Tuning a nanobody against a putative 3-methyladenine DNA glycosylase

The surface this nanobody covers is a stretch of tyrosine-rich strands and the loops around them, on a putative 3-methyladenine DNA glycosylase from Chlorobium phaeovibrioides. All the complexes here are computer models, and every outcome is a prediction drawn from them, not a measurement.

The target sequence: MERLEKQFFIIPTLQLATALLGKTFVRILPGNRVLKGRIVETEAYLGEGDEASHAWRGKTDRNAPMFEAPGTLYVYFVYGCHHLVNIVSEPRETAGAVLLRAMEPLEGQGFMERQRGTASASDLMSGPAKIAQALDINRSHSGSDLFSGEFFLENAPRIPENQIGTSSRIGISRGRELQWRKFVIGSPHLSQGQPS

The starting nanobody: QVQLVESGGGSAQPGGSLRLSCAVSGSIFGIGILGWFRQAPGKQRELVARIIDLIGMINYADSVKGRFTISRDNGWNTVYLQSNSLKPEDSAVYYCNVEEFNFLTMSEKNYWGQGTQVTVSS

Predicted starting complex, target first:
Amino acid sequence: MERLEKQFFIIPTLQLATALLGKTFVRILPGNRVLKGRIVETEAYLGEGDEASHAWRGKTDRNAPMFEAPGTLYVYFVYGCHHLVNIVSEPRETAGAVLLRAMEPLEGQGFMERQRGTASASDLMSGPAKIAQALDINRSHSGSDLFSGEFFLENAPRIPENQIGTSSRIGISRGRELQWRKFVIGSPHLSQGQPS
Amino acid sequence: QVQLVESGGGSAQPGGSLRLSCAVSGSIFGIGILGWFRQAPGKQRELVARIIDLIGMINYADSVKGRFTISRDNGWNTVYLQSNSLKPEDSAVYYCNVEEFNFLTMSEKNYWGQGTQVTVSS
Repeated sequence: MERLEKQFFIIPTLQLATALLGKTFVRILPGNRVLKGRIVETEAYLGEGDEASHAWRGKTDRNAPMFEAPGTLYVYFVYGCHHLVNIVSEPRETAGAVLLRAMEPLEGQGFMERQRGTASASDLMSGPAKIAQALDINRSHSGSDLFSGEFFLENAPRIPENQIGTSSRIGISRGRELQWRKFVIGSPHLSQGQPS
Repeated sequence: QVQLVESGGGSAQPGGSLRLSCAVSGSIFGIGILGWFRQAPGKQRELVARIIDLIGMINYADSVKGRFTISRDNGWNTVYLQSNSLKPEDSAVYYCNVEEFNFLTMSEKNYWGQGTQVTVSS
């Protein structure tokens, strides 16, 4: 399968959230071990108007990766022990990202099982923190690009529109009317959260 | 602003149960984390239970696992703590907590209720 290039990521955030479904996320570990997962669930996050402008002007080392070019990993640490993996989706100085919520394991399942402490395939990457743990992704990987190094996407046929589910995002209270969660209908690897 | 009001505290016998409720009002921006903490006299405030909806995780302190259950309604208007098999060492003021994480600024805000007393007779 061909590697996706920079141009794939230069589309509006909501379109990227949909376009990522079915693509293969690849991580090359030290020692050239390969991990692969098929993306089955995403969520879009956009800063709007004055909020985005204020975040850019007040950016810190912690949020700087969000303002990089589309196709940059943005990994942040929450709750003192969980990493969340995002793909930057808007032009520099604009705040937008797609959260990777769930993946189907394709290659490197033994490594993922050790990282997660489970042999159940449907429990390896069926949640955003599970993805980071299974793939051994942490804050040191924030700022990595998705086309020239150890992280990249392999192309795959676009998921037909009638197989794409849409709902409100999970775990937020504001913007609950927004249908910014995208998922592959019927996948056993989807996260178990309730839409807001 | 987020406001939290706890209720359901009171006295219990060992082995008894109490159901704590926390009314949540106001808007939570971004990612919300819902929890219960407690503080006994002379001790530091400690986590009892926490729901992290974003990642589908519920955490419990080891001292309450199997006895306490945290839950919430779908609208995030009320957070509950079902406290079963109560022991004298569970006596404390229980606080509802909401942690709000803003992914744009990488900043966190914590909101606390006033607390509700739980007393388990010795």

Numbering runs sequentially along each chain, with no antibody scheme. Mutations are always in the binder, and the residues they touch belong to the target. Each mutant is built on and compared with the incumbent, the best design so far.

F29D changes a CDR1 phenylalanine that rests against target R174. Predicted affinity improves, and the mutant becomes the incumbent. The aspartate keeps that contact and adds a salt bridge, so a negative charge probably suits the neighboring arginine better than a ring does.

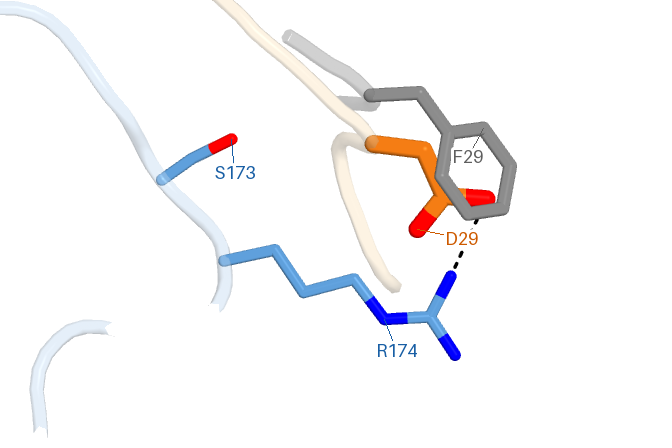
F29D beside target S173 and R174, with the old side chain gray, the new one orange and target residues blue. Each close-up shows one of several predicted models, with close polar atoms joined by dashes; the text follows the consensus of the predictions, so the two can differ.

F101Q replaces a CDR3 ring lying on target Y76, V78 and Y79. Should it be adopted, the target is expected to be held about as tightly, so the incumbent stays. Glutamine gives up V78, still touches Y79 and hydrogen bonds to Y76. The polar contact may offset the lost packing, or the ring may contribute little.

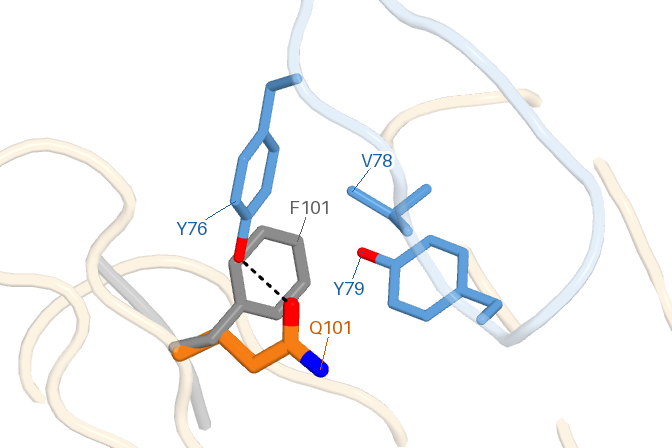
F101Q with target Y76, V78 and Y79.

I28F, G32M and L104I come together. In CDR1, I28 and G32 make backbone hydrogen bonds to target S173 and G171 respectively. In CDR3, L104 sits against Y45, L46, M66 and A95, with a backbone bond to N63. With these mutations, the binder is expected to bind less tightly. M32 keeps its bond, but F28 loses the one to S173, I104 loses Y45 and N63, and binder D29 ends up near the like-charged target E51. Any of these could contribute.

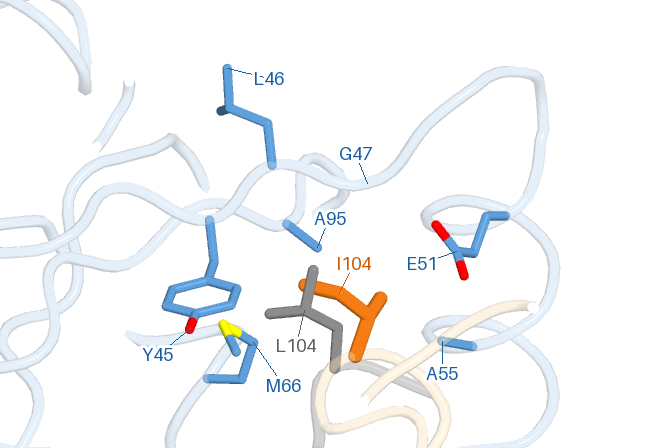
L104I with target Y45, L46, E51, M66 and A95.

N102F swaps out a CDR3 asparagine that hydrogen bonds to target E51. This mutant is predicted to bind far less strongly than the incumbent. The phenylalanine leans on A55, and next door binder F103 loses both its packing and its backbone bond with target Y74. A bulky, nonpolar group here seems to disturb how the loop sits.

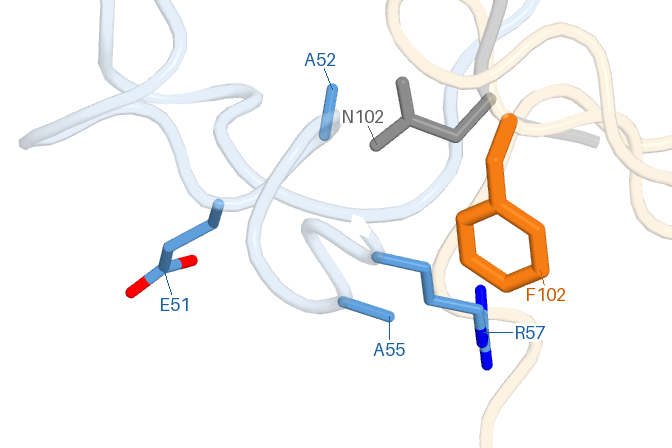
N102F with target E51, A52, A55 and R57.

M106G removes a CDR3 side chain that lies across target R62, N63 and Y76. In the model this mutant probably binds more strongly, and it takes over. Glycine only grazes those residues, but binder T105 gains a backbone bond to target N63, and binder S27 reaches R174. Less bulk or a freer backbone may let the loop settle better.

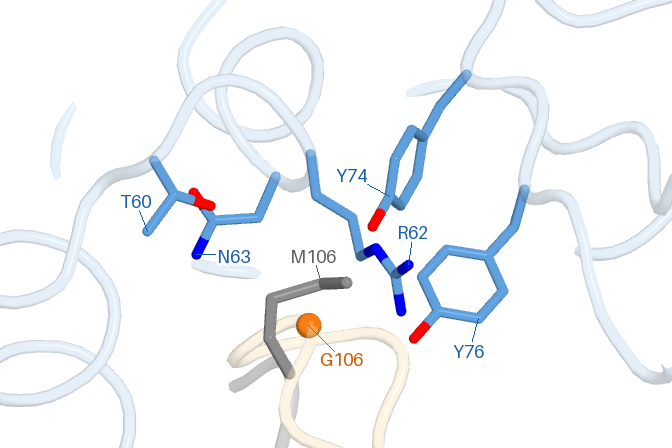
M106G with target R62, N63, Y74 and Y76.

N102F, L104I and S107E alter the asparagine bonded to target E51, the leucine on Y45, L46, M66 and A95, and a serine that just brushes Y76. The model says the set weakens the interface, so it is dropped. F102 meets H54, I104 adds contacts including S53 and W56, and E107 hardly reaches R57. Binder F103 again loses its bond to target Y74, which makes N102F the likeliest culprit, given its predicted cost alone.

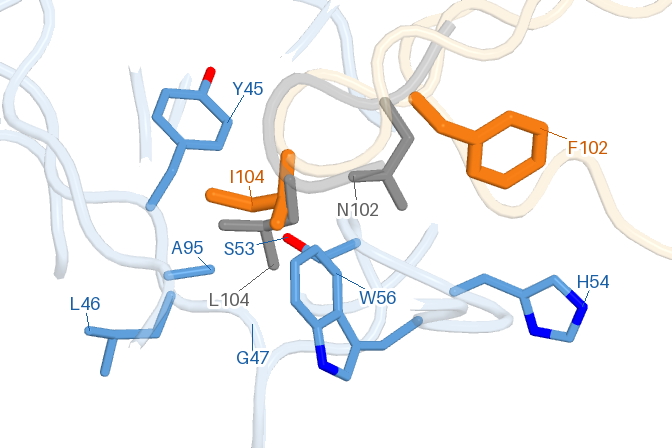
L104I and N102F with target Y45, S53, H54 and W56.

I52M and I55L change CDR2 residues that touch target Y79, with I55 also on H82 and A129. They come with F103I, at a ring that contacts Y45, Y76 and N86 while its backbone bonds to Y74. Predicted affinity improves, and all three are carried forward. M52 and L55 keep the same partners, while I103 packs against Y45 and Y74 and retains the backbone bond. These hydrophobic shapes may simply fit better, though the contacts don't show which matters.

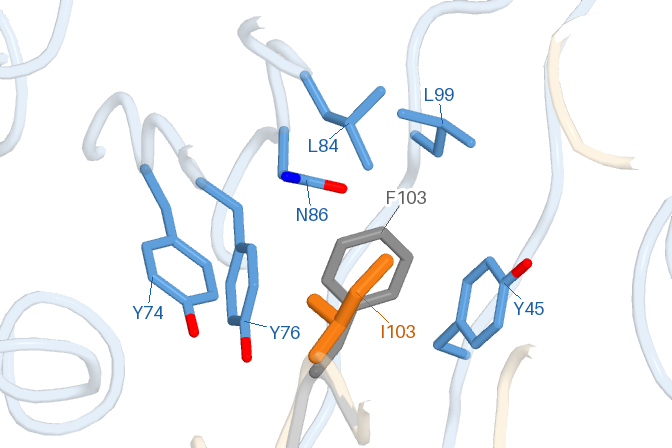
F103I with target Y45, Y74, Y76 and N86.

M52F, L55I and I103Y revisit those positions, where M52 touches target Y79, L55 touches Y79, H82 and A129, and I103 touches Y45 and Y74. Should they be adopted, the target is predicted to be held much more weakly. F52 adds V78 and Y103 adds Y76 and N86, but binder I55 and F101 both lose target Y79. The bigger rings may crowd their neighbors, so touching more residues need not mean fitting better.

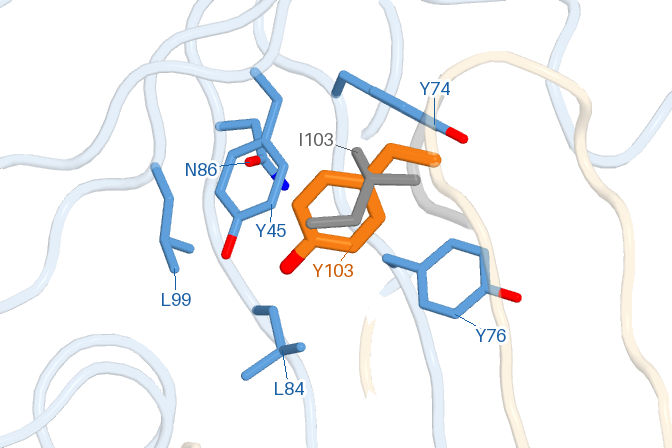
I103Y with target Y45, Y74, Y76 and N86.

S27N, G30M, G32R and L54T span CDR1 and CDR2. S27 touches target R174, G30 skims G171 to S173, G32 bonds to the G171 backbone, and L54 rests on L84 with a backbone bond to R101. With these, the binder is expected to bind far less tightly. R32 finds hydrogen bonds to Y45 and G171, but N27 makes no lasting contact, M30 only brushes S173, and T54 loses L84. Binder I28 also loses its bond to target S173. Large side chains in place of the glycines plausibly unsettle CDR1, although nothing isolates them.

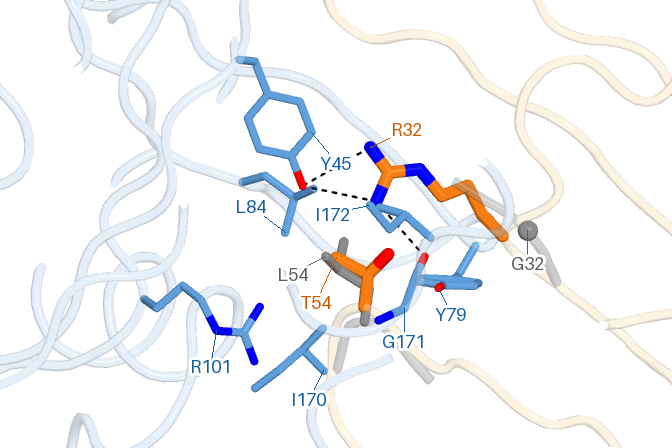
L54T and G32R with target Y45, L84, R101 and G171.

S27A, G32K, L54D and E108V again change the residues on target R174, G171 and L84, plus a CDR3 glutamate that forms a salt bridge with R62 and a hydrogen bond with Y76. This mutant is computed to bind much less strongly than the incumbent, and its pose shifts. A27 loses R174, K32 lands near the like-charged R176, D54 leaves L84 for I170 and G171, and V108 can form neither polar link. Poorly matched charges are a reasonable suspect.

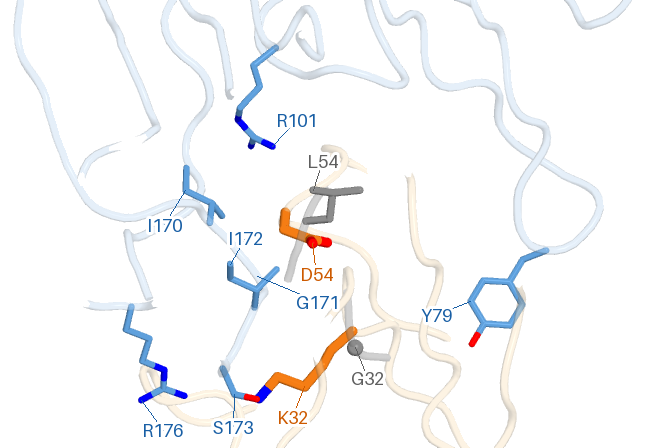
L54D and G32K with target R101, I170, G171 and R176.

L55N, N102D and L104V replace the leucine on target Y79, H82 and A129, the asparagine bonded to E51, and the leucine on Y45, L46, M66, A95 and G96. By prediction, the mutant probably binds far less strongly. No reliable pose emerges, so there are no new contacts to read. Chemistry suggests that two hydrophobic contacts suffer and that aspartate would repel target E51.

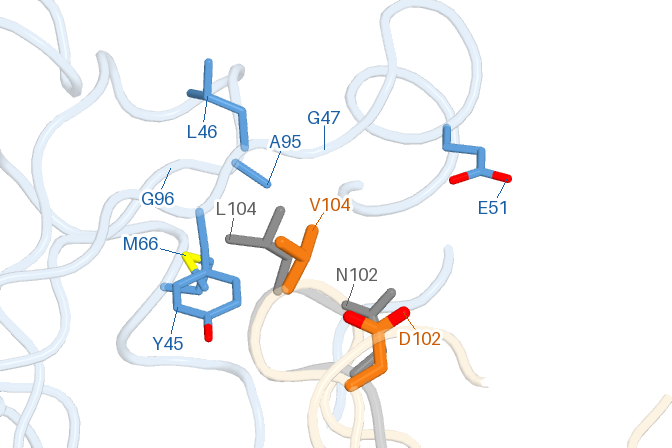
L104V and N102D with target Y45, L46, E51 and M66.

S27I, D53E, I103T and L104W affect the serine on target R174, a CDR2 aspartate that grazes I170, G171 and G193, and the two CDR3 residues flanking Y45. The model says they greatly weaken the interface, again without a trustworthy pose. Tryptophan may be too large and threonine too polar for these spots, but that is conjecture.

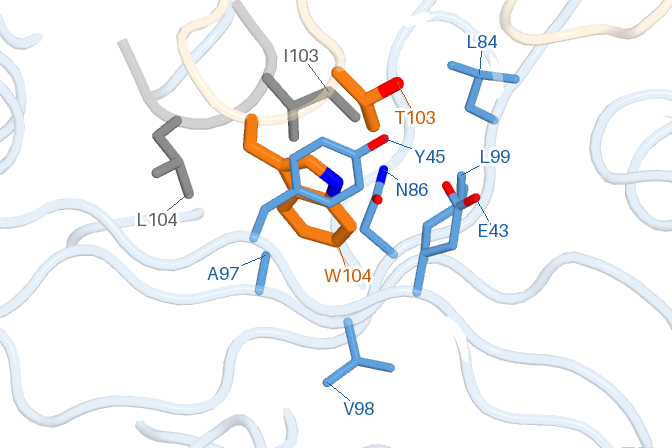
L104W and I103T laid onto the earlier design's pose, with target E43, Y45, L84 and N86.

I33V, N102M and S107A change a CDR1 isoleucine on target Y79, the asparagine bonded to E51, and the serine skimming Y76. Predicted affinity is badly compromised. V33 keeps Y79, A107 has no consistent partner, and M102 leans on A55 as binder I103 loses its hold on target Y74. The resemblance to N102F points toward position 102, without proving it.

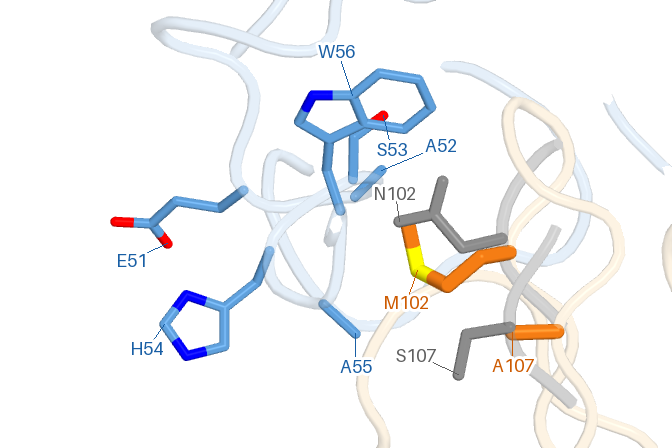
N102M and S107A with target E51, A52, H54 and A55.

L104I now appears alone, at the leucine touching target Y45, L46, M66, A95 and G96. Should it be adopted, the target is expected to be held about equally tightly, and the incumbent stays. Isoleucine trades G96 for S53, W56 and a backbone bond to N63. Either isomer seems to suit the site, which suggests that the other mutations drove the earlier losses involving L104I.

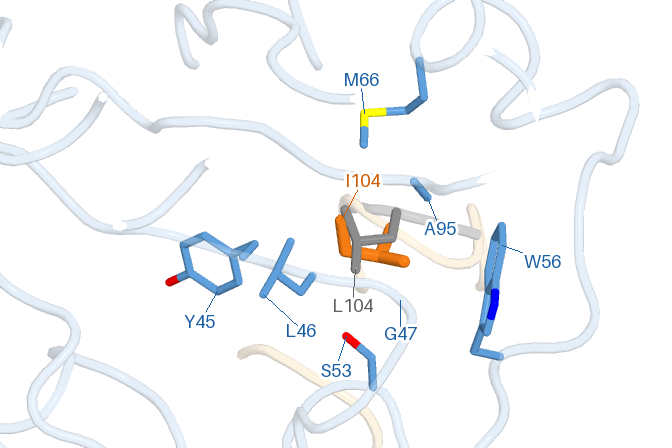
L104I with target Y45, L46, S53, W56 and M66.

I31H, I33A, F101A and L104I replace the isoleucines on target Y45 and Y79, the ring on Y76, V78, Y79 and L84, and that same leucine. With these, the binder is expected to bind more tightly, and all four are kept. H31 still packs on Y45 but now also hydrogen bonds to it and to the I170 backbone, and touches G171 and I172. A33 keeps Y79, A101 keeps Y76 and Y79, and I104 again reaches S53 and W56. Binder D29 gains bonds to target H54, while the G32 bond to G171 and the N102 bond to E51 disappear. The histidine is an appealing explanation, perhaps helped by room the alanines free up, but the credit belongs to the set.

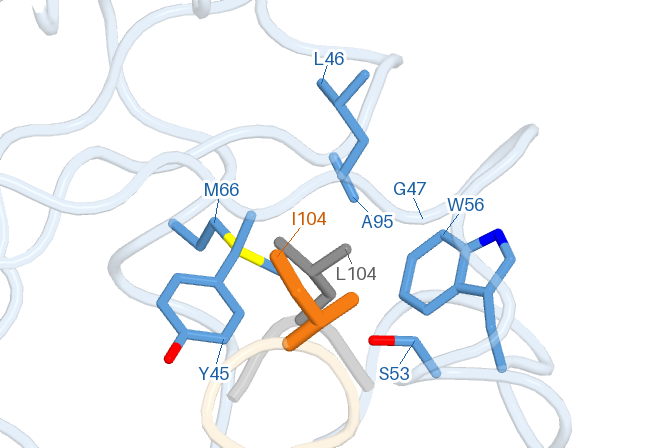
L104I with target Y45, S53, W56 and M66.

That mutant is the best overall, with a confidently modeled interface and far better predicted binding than the start. It carries F29D, I31H, I33A, I52M, I55L, F101A, F103I, L104I and M106G.

The final sequence: QVQLVESGGGSAQPGGSLRLSCAVSGSIDGHGALGWFRQAPGKQRELVARIMDLLGMINYADSVKGRFTISRDNGWNTVYLQSNSLKPEDSAVYYCNVEEANIITGSEKNYWGQGTQVTVSS

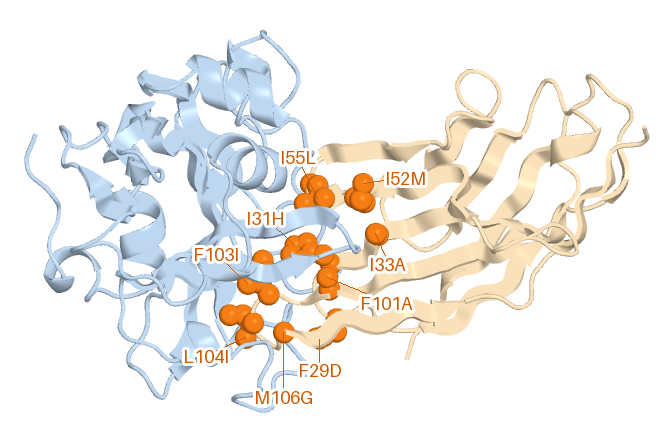
The final complex, with the target pale blue, the binder pale orange and side chains that differ from the start as orange spheres.

So what does this target want? In CDR3, the predictions favor medium-sized hydrophobic residues at 103 and 104, against target Y45, Y74 and M66, and glycine at 106, with the loop's backbone bonding to target R62, N63, Y74 and Y76. Position 101 needs no ring. Keep N102, since every mutant replacing it fares worse. Its final bonds go to the target's A52 backbone and to Y76, so a small polar residue that seats the loop seems more important than the E51 bond itself.

In CDR1, the predictions favor aspartate at 29, which first pairs with target R174 and ends up on H54 and A55, and, as part of a set, histidine at 31 between Y45 and the I170 loop. In CDR2, they favor aliphatic side chains at 52, 54 and 55 around target Y79, H82 and L84. Avoid bulky nonpolar residues at 102. On the weaker evidence of combined mutations, also avoid large side chains at 32, polar ones at 54 or 55, tyrosine or threonine at 103, tryptophan at 104, and losing the salt bridge from binder E108 to target R62.